# Side-chain replacements in a minibinder against a bacterial DUF1905 domain

A binder that covers exposed aromatic rings must also accommodate the polar groups around them, which give up water when buried. This site on a bacterial DUF1905 domain-containing protein posed that problem, with tryptophan, phenylalanine and proline on strands bordered by loops bearing further rings and basic side chains. All structures and binding outcomes described here were computed, not measured.

Target sequence: MRYNLRGKVWIYPGEAAWRFVNVSKQAARDIKENFGDSRRGFGSIPVTVKVGKTIWNTSIFPDSRSGTYLLPLKKEVRVEEGILAGKQLRYALTIRT

Starting binder: MTYEAEVDGYRIVLEYVDLDDDNIFAYVRVSKDGKEKGFNLIIKKSLIKNRETLRILIRFQEKLRRNPDLIKSVYSFEDVLEALQ

Folding the sequences together gives this model.
């Protein structure tokens, strides 16, 4: 299953200034319904991410603050694709099952 | 990556990715008696196998269950420690 998404890049509080986007509420609900494990609660989900020409494997993580998922943005991807905090990011997620 | 342990009758699972050489972003799940709750934080990777660290994370989850709004001010292990003071 592939999701084409947009989200505002934000900075996680702290010294390291790591950057994340939240999966949209609609996509998060669909992902939870199709790939979530309801028996033990909600866990992280392995994904392949594409931004521009860059593709990498990571996971999305539950975010209790928003009820969606967080996608961490690796420094090398941010540098290669010119990803900036406060800007909208277009990205694709493919769930790895 | 995943790290799993049993501590004081709780099952604790950390699902995480590396952020840099020293730090991880982790989703921590704590369960007992078939009930499970989770939260995110940044923590040094070297700490996650330490049994006292795991006890602290479990204590925080118990406090978070009683006061869910605490999550809004907790992003790192240092914030967890402050919340337990």
């Amino acid at each position: 299953m592939r999701y084409n998404l947009r989200g505002k890049v934000w900075i996680y509080p702290g010294e390291a200034a790591w950057r994340f986007v939240n999966v949209s509420k609609q996509a998060a609900r669909d992902i939870k319904e199709n790939f979530g494990d309801s028996r033990r609660g909600f866990g992280s989900i392995p994904v392949t991410v594409k931004v521009g020409k860059t593709i990498w494997n990571t996971s999305i993580f539950p975010d209790s603050r928003s009820g969606t998922y967080l996608l961490p943005l690796k420094k090398e991807v941010r540098v290669e694709e010119g990803i900036l905090a406060g800007k909208q990011l277009r990205y694709a997620l493919t769930i790895r099952t | 990556m995943t790290y799993e342990a049993e501590v004081d009758g709780y099952r604790i699972v950390l699902e995480y990715v590396d952020l840099d050489d020293d730090n991880i972003f982790a989703y921590v799940r704590v369960s007992k008696d078939g009930k499970e709750k989770g939260f995110n934080l940044i923590i040094k990777k070297s700490l996650i196998k330490n049994r006292e660290t795991l006890r602290i994370l479990i204590r925080f989850q118990e406090k978070l269950r009683r006061n869910p709004d605490l999550i809004k001010s907790v992003y790192s292990f240092e914030d967890v420690l402050e919340a337990l003071q």

The 85-residue binder initially laid strand residues Val17, Phe25 and Tyr27 against the target's Phe61 and Pro62, while a loop reached target Tyr12 and Arg65. Each mutant was built from, and compared with, the best design so far, called the template.

## Lys37Arg/Glu52Arg/Ile71Ser

Binder Lys37, on a strand, and Glu52, in a helix, had no persistent target contacts; loop residue Ile71 lay against target Arg65 and hydrogen-bonded to it through the backbone. The modelled interaction became much stronger, and this mutant became the template.

Ser71 kept only the hydrogen bond, and neither arginine engaged the target. The binder shifted, trading several contacts for new ones: Val17 with target Thr58, and Leu19 and Asp20 with target Lys75, including a backbone-to-backbone hydrogen bond from Leu19. This reseating may explain the gain, although no single replacement could be credited.

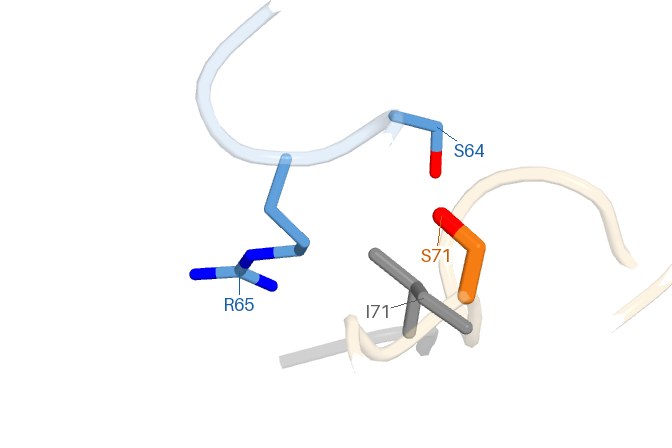
Ile71Ser beside target Ser64 and Arg65, with the old side chain gray, the new one orange and target residues blue. In every panel, a dashed line is a polar contact in that particular model; only those that persist from model to model count as bonds in the text.

## Leu19Ile/Asp20Ile/Phe25Trp

In a binder loop, Leu19 touched target Trp18 and, like Asp20, engaged target Lys75. Strand residue Phe25 rested on target Phe20, Phe61, Leu70 and Pro72. The combination was computed to be highly unfavorable.

Side-chain packing persisted, but the backbone bond to Lys75 disappeared, as did a bond from binder Ser76 to target Tyr12. Branching near the loop backbone or the bulkier indole may have disturbed the alignment.

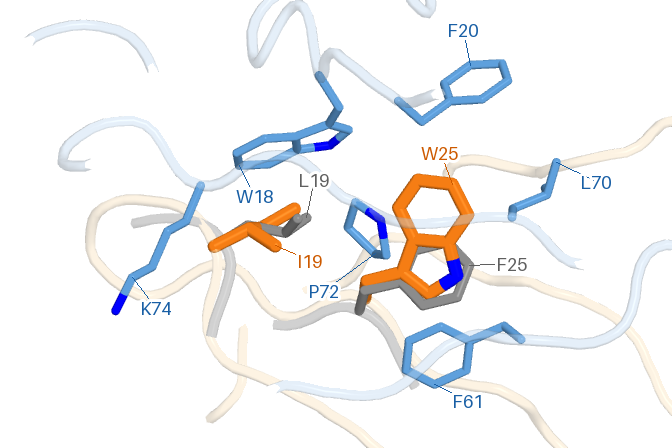
Phe25Trp and Leu19Ile with target Trp18, Phe20, Phe61, Leu70 and Pro72.

## Ser71Gly/Lys72Arg

Binder Ser71 made its backbone bond to target Arg65, which neighboring Lys72 only grazed. The modelled interaction was essentially unchanged, and the template was retained.

Gly71 preserved the bond, as befits a contact needing no side chain, while Arg72 merely brushed target Tyr12 and Arg65.

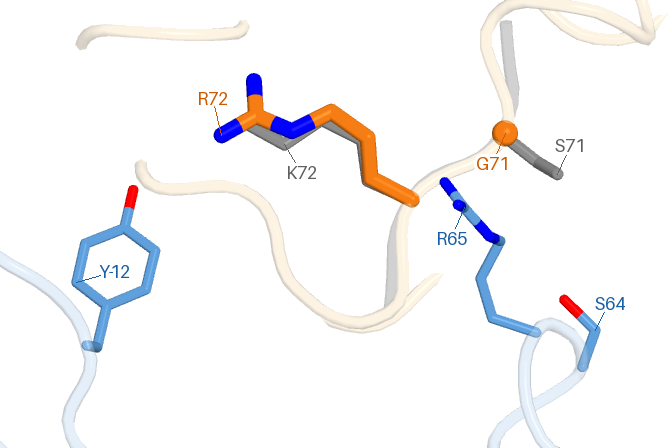
Ser71Gly and Lys72Arg near target Tyr12, Ser64 and Arg65.

## Arg29Asn/Glu36Gly/Ile42Val

On the binder's strands, Arg29 and Glu36 skimmed target Phe42, and Ile42 lay against target Tyr12 and Trp18. These replacements were computed to be neutral and were not kept.

Asn29 remained peripheral and Gly36 lost contact. Val42 held only Trp18, but binder Val74 now reached target Phe20, perhaps compensating.

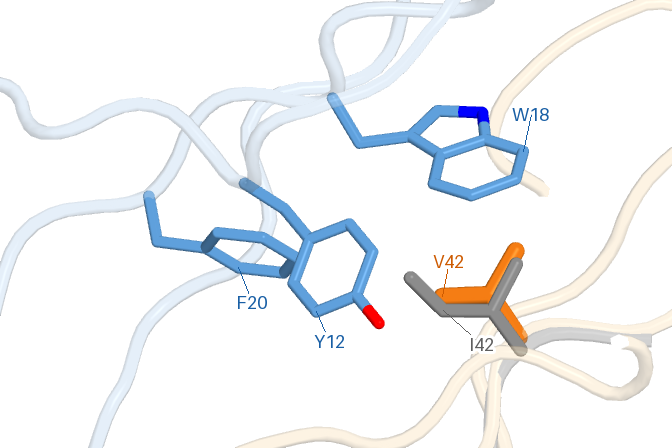
Ile42Val among target Tyr12, Trp18 and Phe20.

## Asn40Lys/Ile42Leu

Binder Asn40 hydrogen-bonded to the backbone of target Pro62, on the same strand that presented Ile42 to the two target rings. Predicted binding stayed about level, leaving the template in place.

Leu42 covered both rings. Lys40 kept the hydrogen bond, touched target Leu70 and formed a salt bridge with target Asp63, while binder Phe25 lost Leu70. The cost of desolvating the charges may have cancelled their attraction.

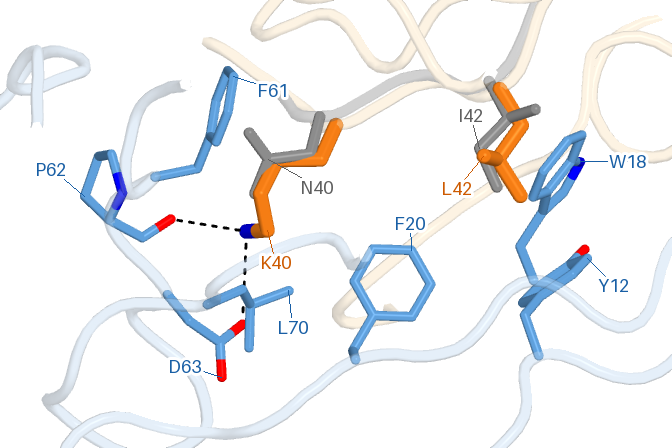
Asn40Lys and Ile42Leu with target Tyr12, Trp18, Pro62 and Asp63.

## Tyr27Ile/Glu36Arg

Binder Tyr27 spanned target Gly43, Phe61 and Pro62, whereas Glu36 scarcely reached target Phe42. The modelled interaction grew stronger, and both replacements entered the template.

Ile27 retained Phe61 and Pro62, Arg36 settled against Phe42, and binder Val17 gained target Ser59. A compact aliphatic group may have let the strands sit closer, and arginine's flat guanidinium suits an aromatic face, but their contributions were not separated.

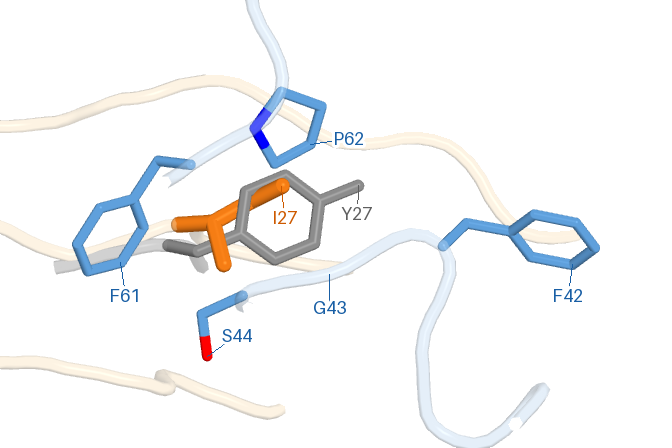
Tyr27Ile beside target Gly43, Phe61 and Pro62.

## Asp20Pro/Lys72Arg/Tyr75His

Among these binder loop residues, Asp20 leaned on target Lys75, Lys72 grazed target Tyr12 and Arg65, and Tyr75 grazed Tyr12. This mutant was computed to be strongly unfavorable.

Its placement was too uncertain to assign contacts. Since Arg72 had been tolerated earlier, suspicion fell on His75 or on proline restricting the loop beside Leu19.

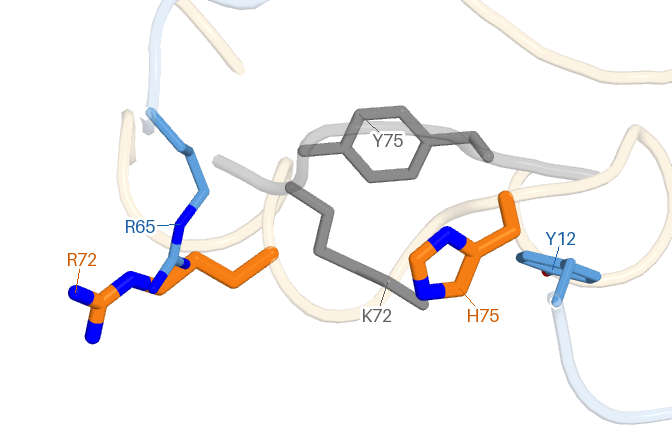
Tyr75His and Lys72Arg near target Tyr12 and Arg65, with the mutant laid onto the template's pose.

## Glu15Tyr/Tyr16Phe/Phe25Tyr

Binder strand residue Glu15 hydrogen-bonded to both backbone and side chain of target Ser44. Tyr16 brushed target Phe61, and Phe25 lay on target Phe20, Phe61 and Pro72. The modelled interaction weakened greatly.

Tyr15 touched target Gly41, Ser44 and Phe61 and bonded to Ser59, Phe16 lost contact, and Tyr25 kept its partners. New bonds elsewhere apparently could not offset losing the Ser44 pair or placing a hydroxyl in a nonpolar patch.

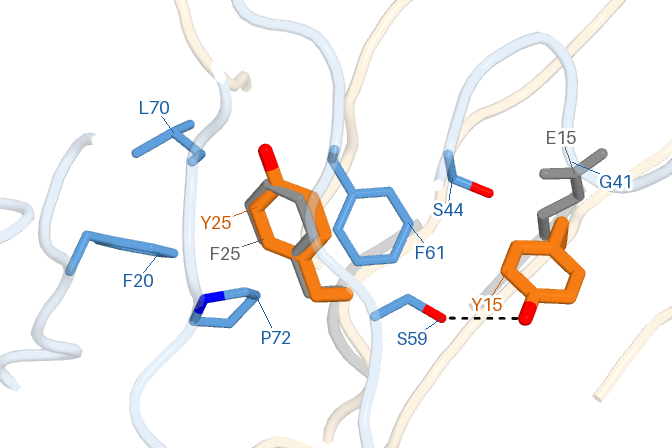
Glu15Tyr and Phe25Tyr with target Phe20, Ser44, Ser59 and Phe61.

## Ala26Ile/Arg29Gly/Ile42Lys

Binder Ala26 and Arg29 lay at the fringes of target Phe61 and Phe42, respectively, while Ile42 met target Tyr12 and Trp18. Predicted binding fell sharply.

Ile26 and Gly29 stayed marginal, and Lys42 held only Trp18. Valine had lost Tyr12 without evident penalty, so likelier causes were a charge among the rings or a strand unsettled by the other replacements.

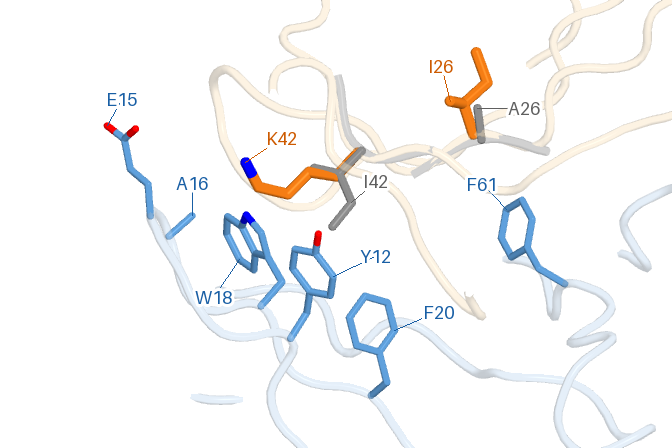
Ile42Lys and Ala26Ile with target Tyr12, Trp18, Phe20 and Phe61.

## Phe25Trp/Ser73Glu

Binder Phe25 occupied the target's central nonpolar patch, and loop residue Ser73 hydrogen-bonded to target Asp63. The pair was computed to be very unfavorable.

No reliable binding arrangement emerged. The indole may have crowded the patch, and glutamate would be expected to repel Asp63.

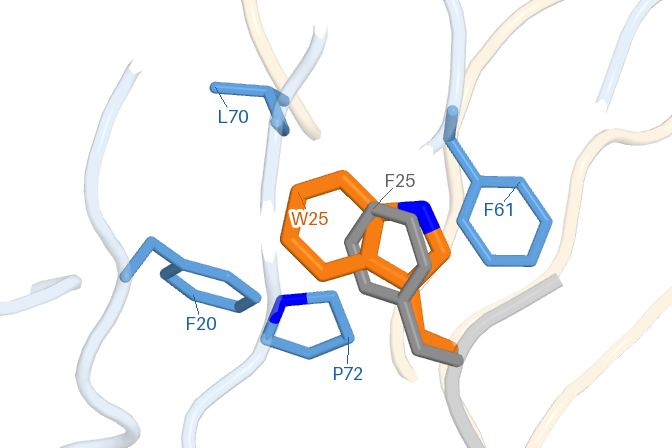
Phe25Trp with target Phe20, Phe61, Leu70 and Pro72.

## Arg36Pro/Asn40Ser/Lys72Arg

Binder Arg36 rested on target Phe42, Asn40 bonded to the backbone of target Pro62, and Lys72 was peripheral. The modelled interaction became weaker.

Pro36, Ser40 and Arg72 only skimmed target Phe42, Pro62 and Arg65, respectively. Serine was probably too short to make the hydrogen bond, and proline fits poorly in a strand.

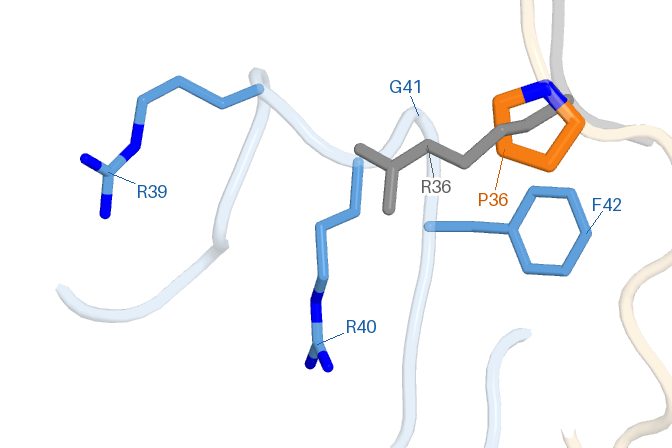
Arg36Pro near target Arg40, Gly41 and Phe42.

## Asp18Lys/Asn23Asp/Ser73Tyr

Binder Asp18 grazed target Lys74, Asn23 lay against target Trp18, and Ser73 bonded to target Asp63. A large loss of predicted binding followed.

None of the new residues kept a contact. The binder moved, releasing Val17 from target Thr58 and Ser59 and breaking Leu19's bond to target Lys75. Repulsion near the target lysines or tyrosine's bulk could have displaced it.

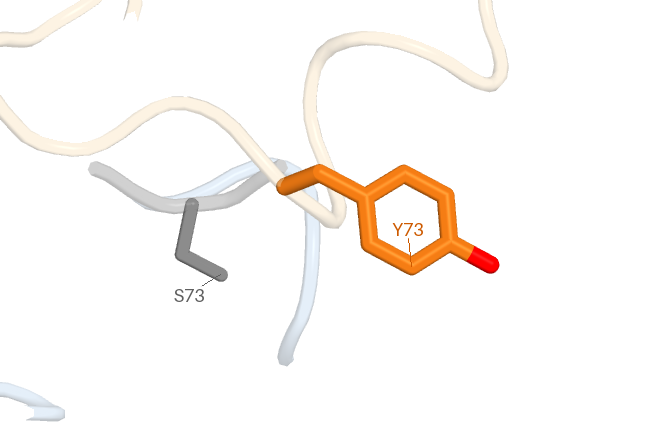
Ser73Tyr with the old binder laid onto the new pose and no target residue close enough to draw.

## Ile42Phe/Tyr75Arg

Binder Ile42 contacted target Tyr12 and Trp18, while Tyr75 touched Tyr12 only lightly. These replacements were computed to be unfavorable.

Both new residues kept those contacts, but binder Ser76 lost its packing and both hydrogen bonds with Tyr12. Either replacement might have nudged that loop away.

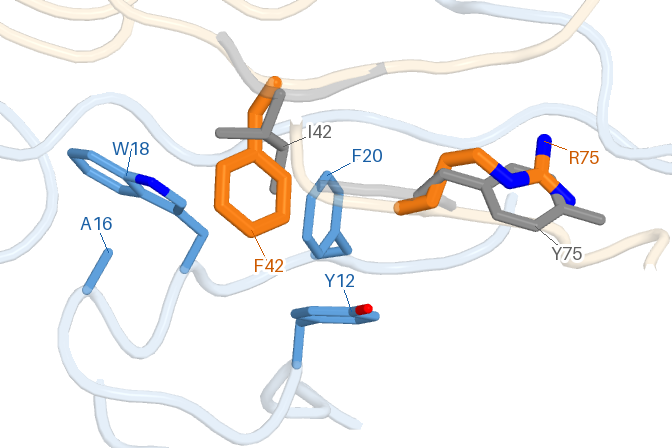
Ile42Phe and Tyr75Arg with target Tyr12, Trp18 and Phe20.

## Val17Met/Ala26Ile

Binder Val17 fitted against target Thr58, Ser59 and Phe61, the last of which Ala26 also grazed. The modelled interaction was far weaker.

Met17 retained only Phe61 and Ile26 had no contact. Binder Leu19 and Asp20 lost target Lys75, and Asn23 lost target Trp18. The longer methionine may have levered this edge away, although Ile26 could share responsibility.

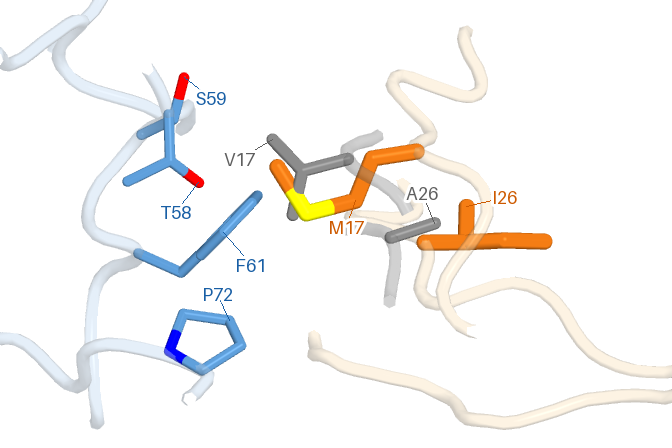
Val17Met and Ala26Ile with target Thr58, Ser59 and Phe61.

## Tyr16Thr/Arg36Ile/Asn40Gly

Binder Tyr16 brushed target Phe61, Arg36 covered target Phe42, and Asn40 bonded to target Pro62. Predicted binding dropped steeply.

All three positions lost contact, and binder Ile27 left Pro62, although Val17 gained target Pro72. Glycine removed the side-chain donor and may also have loosened its strand.

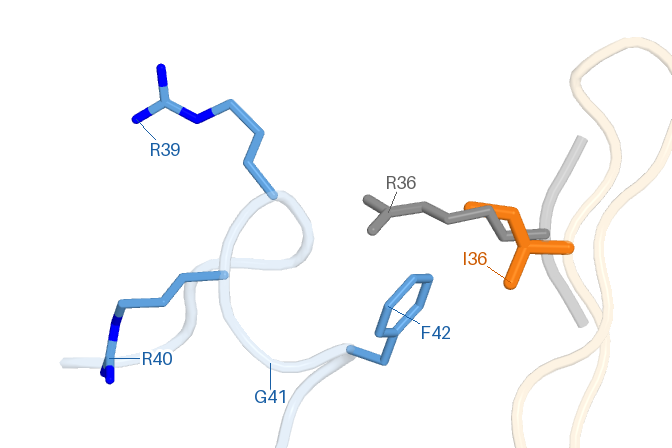
Arg36Ile near target Arg40, Gly41 and Phe42.

## Arg36Glu/Asp69Ser/Ser71Ile

Binder Arg36 lay on target Phe42, Asp69 had no lasting contact, and Ser71 made its backbone bond to target Arg65. The modelled interaction hardly changed, and the template stood.

Glu36 and Ile71 made only glancing contacts, and Ser69 none. Reversing two adopted replacements thus cost little, suggesting that neither was essential and that Ile27 mattered more than Arg36.

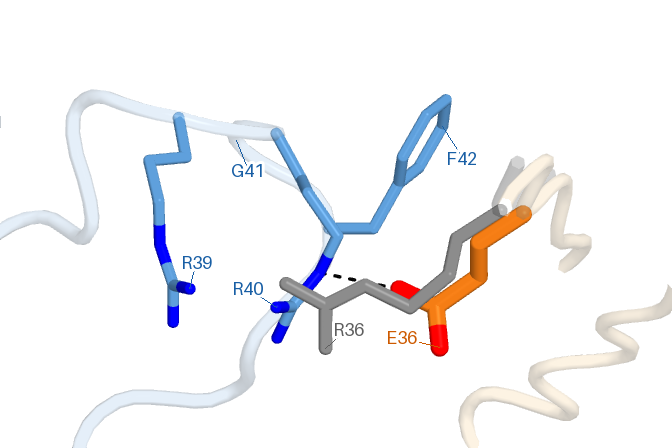
Arg36Glu near target Arg39, Arg40 and Phe42.

## Asp18Gln/Ile27Val/Lys72Gln

Binder Asp18 and Lys72 were marginal, near target Lys74 and Arg65 respectively, while Ile27 covered target Phe61 and Pro62. The combination was computed to be unfavorable.

Both glutamines remained peripheral, and binder Asp20 gained a bond to target Trp18. Val27 touched target Gly43 and Phe61 but lost Pro62, plausibly because it was one carbon shorter.

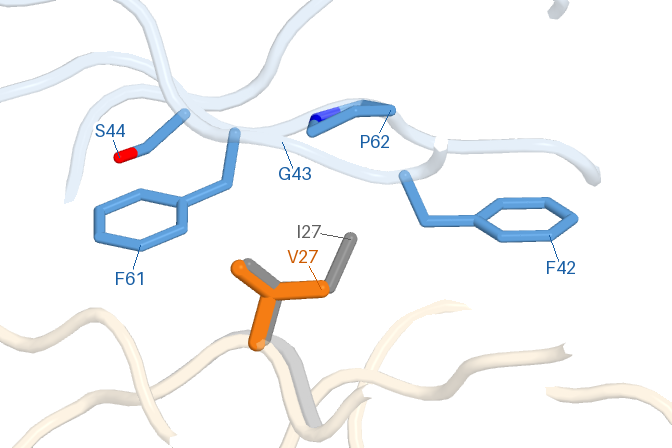
Ile27Val beside target Gly43, Phe61 and Pro62.

## What the target wants from a binder

The best design carried Tyr27Ile/Glu36Arg/Lys37Arg/Glu52Arg/Ile71Ser. Its interface was confidently modelled, and its predicted binding was far stronger than that of the starting binder.

Final sequence: MTYEAEVDGYRIVLEYVDLDDDNIFAIVRVSKDGKRRGFNLIIKKSLIKNRRTLRILIRFQEKLRRNPDLSKSVYSFEDVLEALQ

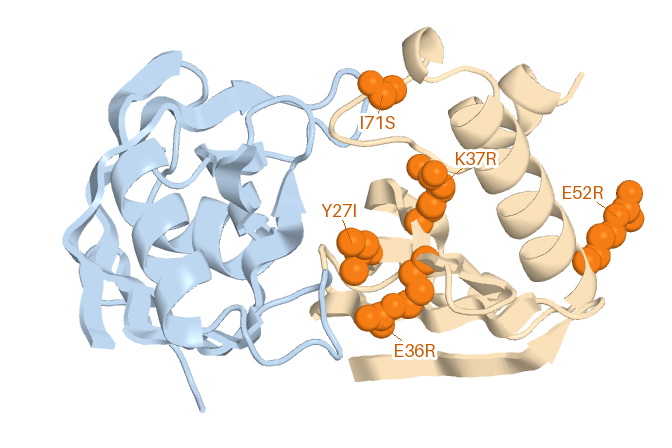
The final complex, with the target pale blue, the binder pale orange and side chains differing from the start as orange spheres.

Because replacements came in groups, preferences at individual positions remained inferences. The predictions favored a closely fitted nonpolar center: binder Val17, Phe25 and Ile27 around target Phe61, with Ile27 reaching Pro62, and an aliphatic residue at binder position 42 against target Trp18.

Around this center they favored hydrogen bonds from binder Glu15 to target Ser44, the Leu19 backbone to target Lys75, Ser73 to target Asp63 and Ser76 to target Tyr12, together with a donor at position 40 long enough to reach the target's Pro62 backbone. Binder position 71 tolerated varied side chains.

The predictions disfavored mutants with larger residues at binder positions 17, 25, 26 or 73, lysine or phenylalanine at 42, very short residues at 40, or proline at 20 or 36. Added contacts appeared to offer little when they came at the expense of the surrounding hydrogen bonds.